Engineer: The target is the crossover junction endodeoxyribonuclease RuvC from Fokinia: MTYHVIGIDPGLRTTGWAILVKDKQNRNIHHAASGIIQSTNYQDDAERLYHIFAQLKEVIKYFSIDFAAIENTYVNKNAKTSIRLAQTRTAAMLACREHDISIKEYQAKTIKKRISGNGNADKETIMQYICLHLDIKIEEISPKIVMDQSDAIAIALCCISEID

The starting nanobody, numbered sequentially along its chain, is: EVQLVESGGGLVQPGGSLRLSCTTSTSLSSLQAVGWYRQAPGKQRELVASISRGGFTNYADSMKGRFTISRDNARNTVFLEMNNLTTEDTAVYYCNALRADYGGDVSLYWGQGTQVTVSS

Analyst: All structures and outcomes here are unverified predictions from a structural model, not measurements.

Engineer: Is the nanobody's S52->T/G54->T/L98->F variant predicted to strengthen or weaken binding?

Analyst: Predicted to strengthen it, so this becomes the template. In CDR2, both threonines gain hydrogen bonds to the target's backbone, T52 at A32 and T54 at H31 and A32. In CDR3, L98 rested against target Y62, while the larger F98 also reaches W17, V59 and F63. An aromatic ring plausibly suits that hydrophobic patch, though no substitution can be credited alone.

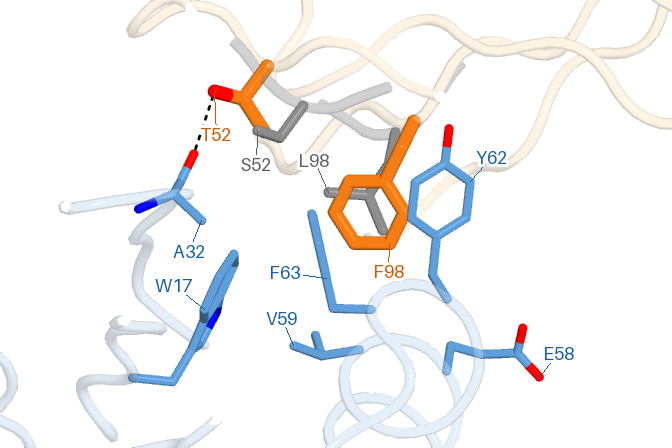
L98->F and S52->T near target W17, A32, V59, Y62 and F63, with old side chains gray, new ones orange and target residues blue. Here and below, any dashes link polar atoms that lie close in one sampled model; some don't hold up in repeat predictions, and the text doesn't count them.

Engineer: Should A33->V/F56->V/Y102->L be avoided?

Analyst: Yes, predicted binding drops sharply, and the model cannot place the nanobody reliably. In the template, CDR1's A33 sits against target Y62 and F63, CDR2's F56 against V21, H30 and A32, and CDR3's Y102 against I36 and K144. Losing the rings or crowding position 33 could be responsible.

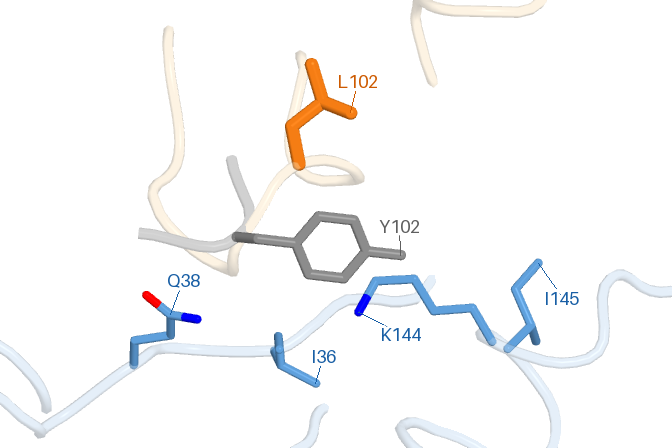
Y102->L near target I36, Q38, K144 and I145.

Engineer: Would T54->N/F56->H/G103->N be worth keeping?

Analyst: No, predicted binding declines. N54 hydrogen-bonds to target H31 but loses threonine's bond to the A32 backbone. The smaller, more polar H56 keeps target V21 and A32 but gives up H30. CDR3's position 103 only grazes target Q38 either way, so I suspect the CDR2 losses.

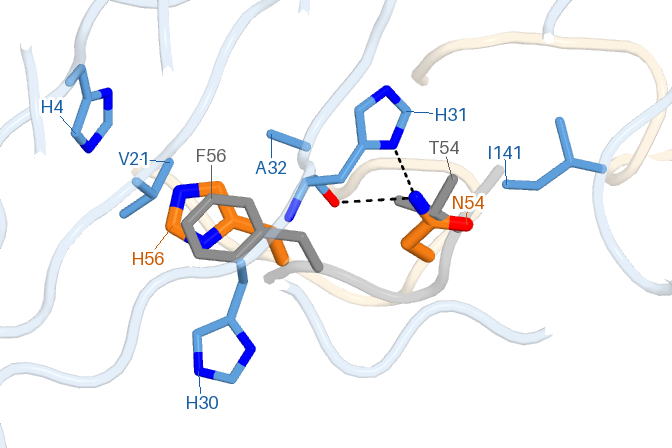
F56->H and T54->N near target V21, H30, H31 and A32.

Engineer: Does the model expect F56->G/A100->R to strengthen or weaken binding?

Analyst: To weaken it greatly, with no dependable binding arrangement. Glycine removes the ring covering target V21, H30 and A32, while arginine puts a long, charged side chain where CDR3's A100 met target W17. Either could be costly.

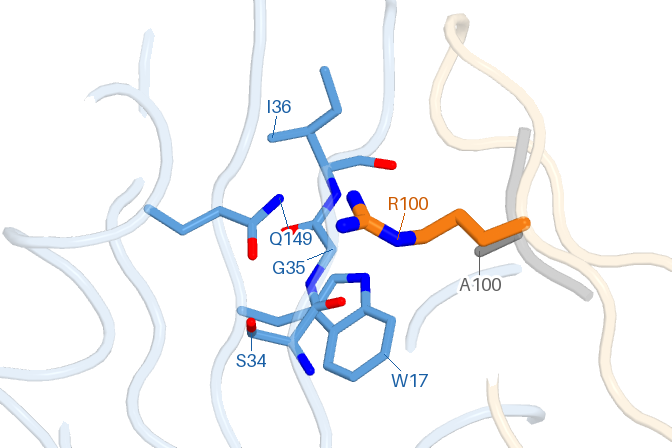
A100->R laid onto the template's pose, near target W17, S34, G35 and I36.

Engineer: Is T54->W/N96->M/D105->Q one to avoid?

Analyst: Yes, predicted binding falls steeply, and the nanobody's placement becomes uncertain. Tryptophan lacks the hydroxyl T54 offers the target's backbone, and methionine is a poor replacement for N96, which hydrogen-bonds to target Y62 from CDR3. D105, in the same loop, only brushed target H51 and Q55. I cannot separate their effects.

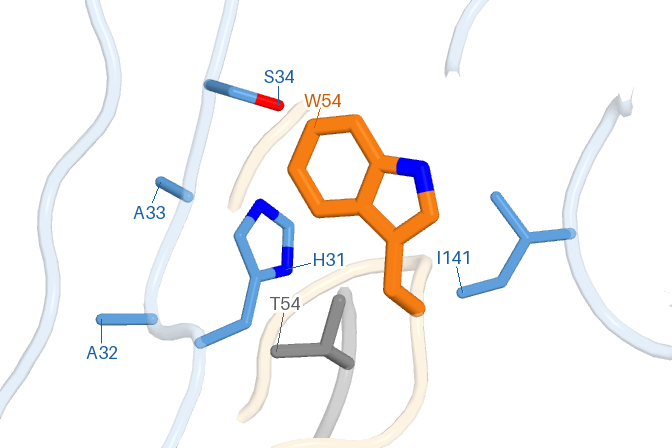
T54->W near target H31, A32, A33 and S34.

Engineer: If we adopt R53->K/V106->L, is it worth keeping?

Analyst: No, modelled binding declines, and no trustworthy pose emerges. CDR2's R53 hardly reached target I145, and lysine preserves its charge. CDR3's V106 lay against target Q55 and hydrogen-bonded to it through its backbone, so the longer leucine may fit poorly there.

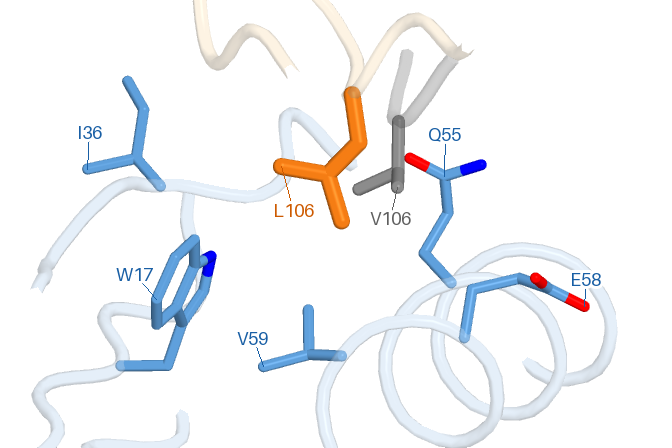
V106->L near target W17, Q55, E58 and V59.

Engineer: Is G104->L/D105->Q predicted to strengthen or weaken binding?

Analyst: Predicted to weaken it, again without a reliable pose. These CDR3 residues only skimmed the target, G104 at I36 and Q38, and D105 at H51 and Q55, so contacts explain little. The loop may need glycine's flexibility or aspartate's charge.

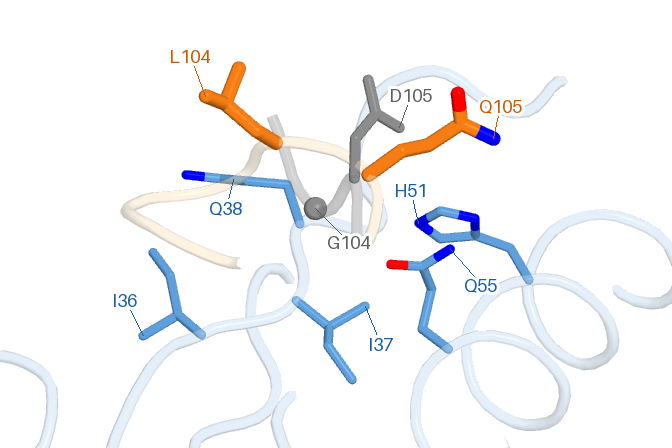
D105->Q and G104->L near target I36, Q38, H51 and Q55.

Engineer: Should we avoid G55->D/A100->L?

Analyst: No, it boosts predicted binding and becomes the template. CDR2's position 55 has no lasting target contact before or after. L100 meets target W17 as alanine did, but offers more hydrophobic surface, the likelier but unproven explanation. Nearby, G103 gains a backbone hydrogen bond with target Q38, V106 shifts its packing from target Q55 to E58, and Y102 leaves target K144.

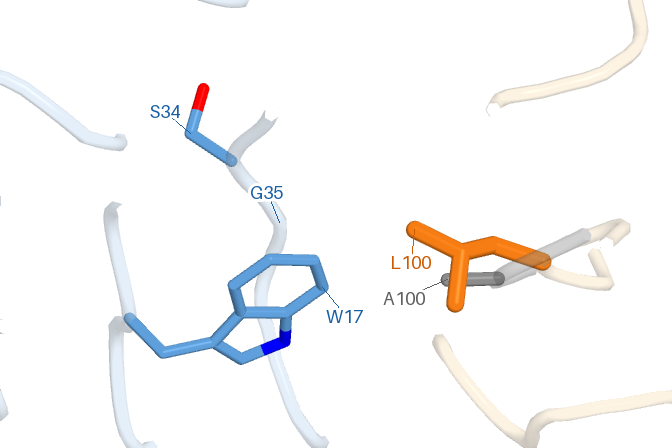
A100->L near target W17, S34 and G35.

Engineer: Would G103->R be worth keeping?

Analyst: Yes, predicted binding improves, and it joins the template. The backbone hydrogen bond with target Q38 persists, and the new side chain reaches target N41. Arginine's length and polar tip probably suit this polar loop.

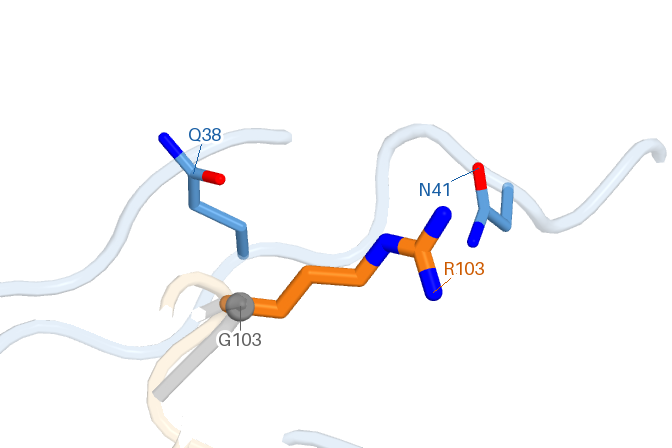
G103->R near target Q38 and N41.

Engineer: Is T54->Y/Y102->M/G104->H expected to strengthen or weaken binding?

Analyst: Expected to weaken it. Y54 leans on target H31 and A33 but forfeits threonine's hydrogen bonds to H31 and A32. M102 loses tyrosine's faint contact with target Q38, and H104 grazes only Q55, where glycine also grazed I36. R103 loses its backbone bond to Q38 too. The added packing apparently cannot repay the lost hydrogen bonds.

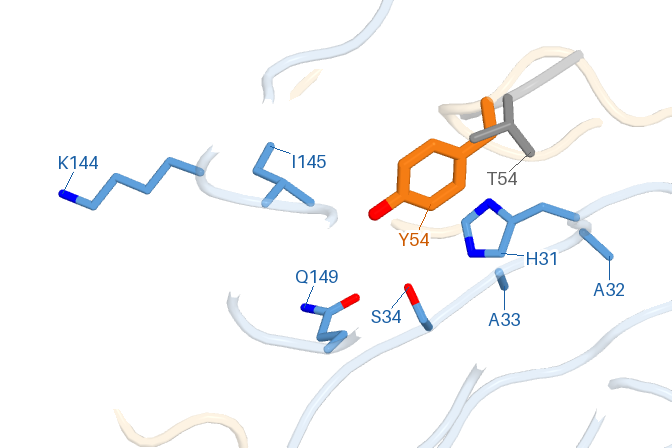
T54->Y near target H31, A32, A33 and S34.

Engineer: Should S107->H be avoided?

Analyst: No, it raises predicted binding, so the template takes it on. Neither serine nor histidine at this CDR3 position touches the target consistently, so contacts do not explain the gain.

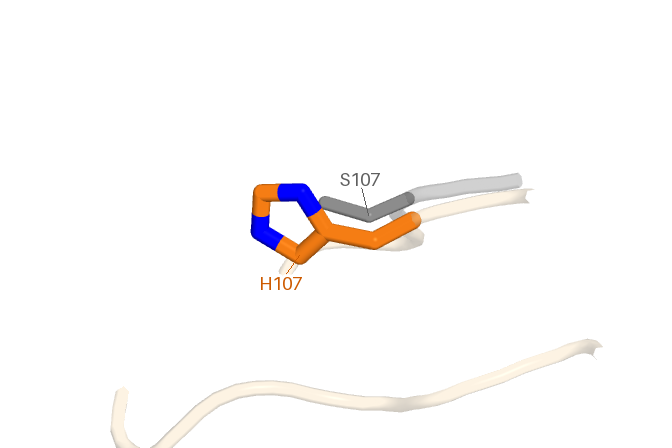
S107->H, with no target residue close enough to be drawn.

Engineer: Would L100->S be worth adopting?

Analyst: No, predicted binding declines sharply. Leucine rested against target W17, which the small, polar serine scarcely reaches. F98 picks up contact with W17, but T54 loses its bond to the target's A32 backbone and V106 leaves target E58. Since this substitution comes alone, it suggests that position 100 needs a nonpolar side chain.

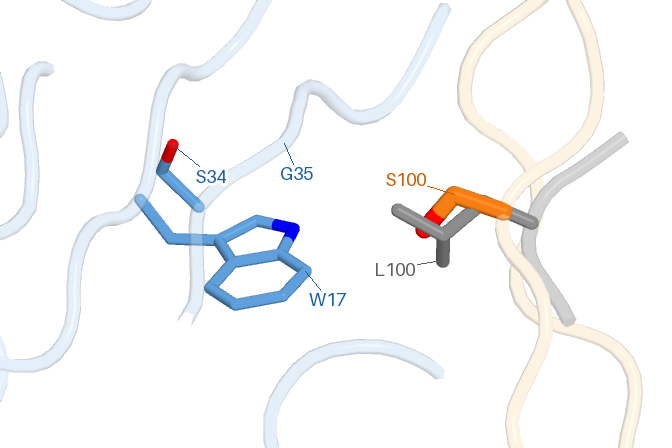
L100->S near target W17, S34 and G35.

Engineer: Is Q32->E/F56->Y/N58->E predicted to strengthen or weaken binding?

Analyst: Predicted to strengthen it, making this the template. In CDR2, N58 hardly touched target H4, whereas the longer glutamate hydrogen-bonds to it. Y56 covers target V21 and A32, as phenylalanine did, and regains H30, which had slipped away. CDR1's position 32 stays peripheral, brushing target S34 and now A33. The CDR2 pair seems the likelier source of the gain.

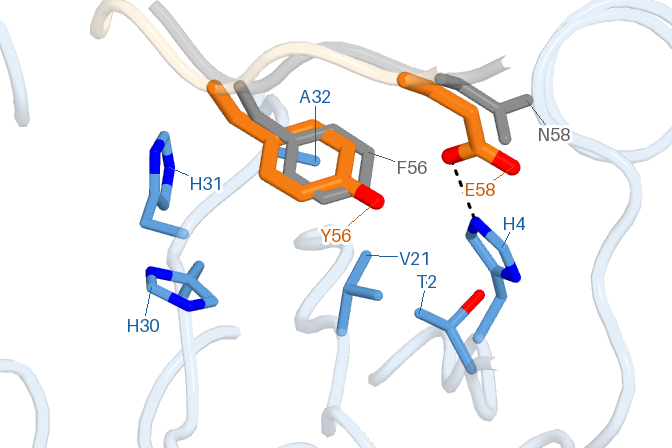
F56->Y and N58->E near target H4, V21, H30 and A32.

Engineer: Should we steer clear of R53->E/Y56->F/V106->A?

Analyst: Yes, predicted binding drops. E53 reverses the charge and loses arginine's slight contact with target P143. F56 meets the same target residues as tyrosine. A106 keeps the backbone bond to target Q55 but no longer reaches target E58, and T54 loses a hydrogen bond to target H31. Those losses may add up.

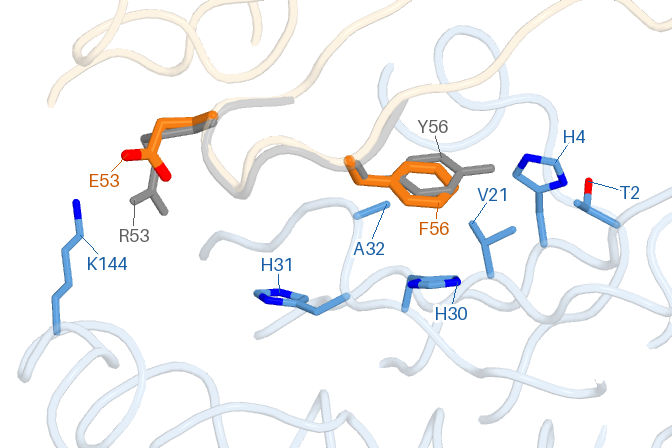
Y56->F and R53->E near target V21, H30, A32 and K144.

Engineer: If we adopt A33->R/G104->D/D105->S, is it worth keeping?

Analyst: No, predicted binding falls heavily, and the model finds no convincing placement. Arginine may be too bulky where A33 nestles against target Y62. Aspartate would restrict the loop at G104, near target I36 and Q55, and serine may be too short to replace D105, which hydrogen-bonds to target H51 and rests on Q55.

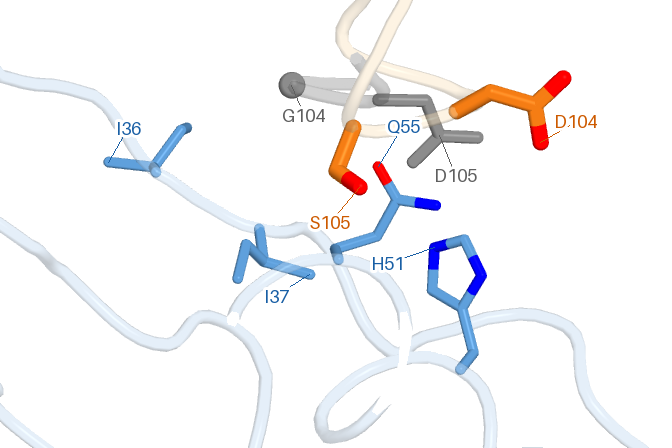
D105->S and G104->D laid onto the template's pose, near target I36, I37, H51 and Q55.

Engineer: Which design is best overall?

Analyst: The current template, carrying Q32->E/S52->T/G54->T/G55->D/F56->Y/N58->E/L98->F/A100->L/G103->R/S107->H. Its predicted binding is far better than the start's, and its interface is modelled confidently. Its sequence is: EVQLVESGGGLVQPGGSLRLSCTTSTSLSSLEAVGWYRQAPGKQRELVASITRTDYTEYADSMKGRFTISRDNARNTVFLEMNNLTTEDTAVYYCNAFRLDYRGDVHLYWGQGTQVTVSS

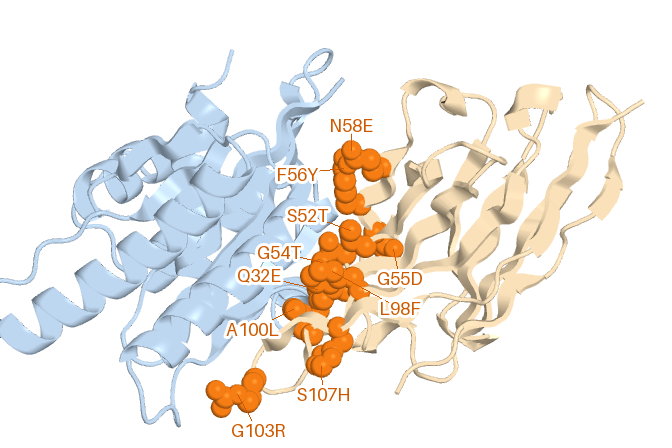
The final complex, with the target pale blue, the nanobody pale orange and side chains that differ from the start as orange spheres.

Engineer: What does this target want from a binder?

Analyst: The predictions favor nonpolar cover for its hydrophobic patch: the nanobody's F98 against target V59, Y62 and F63, and L100 against W17. The binder's A33 and L108 also rest on Y62, while N96 hydrogen-bonds to it.

Along the target's strands, they favor compact hydrogen-bonding threonines at binder positions 52 and 54, facing H31 and A32, a large aromatic at 56 over V21, H30 and A32, and glutamate at 58 for H4. In CDR3, they favor arginine at 103, which in the final model bonds to the target's Q38 and T40 backbone, aspartate at 105 for H51, and valine at 106 beside target Q55 and E58. Histidine at 107 helps for unclear reasons.

The clearest thing to avoid is serine at binder position 100. The predictions also discourage arginine there, enlarging 33, aromatics at 54, shrinking 56, and replacing G104, D105 or V106, though those warnings rest on combined substitutions.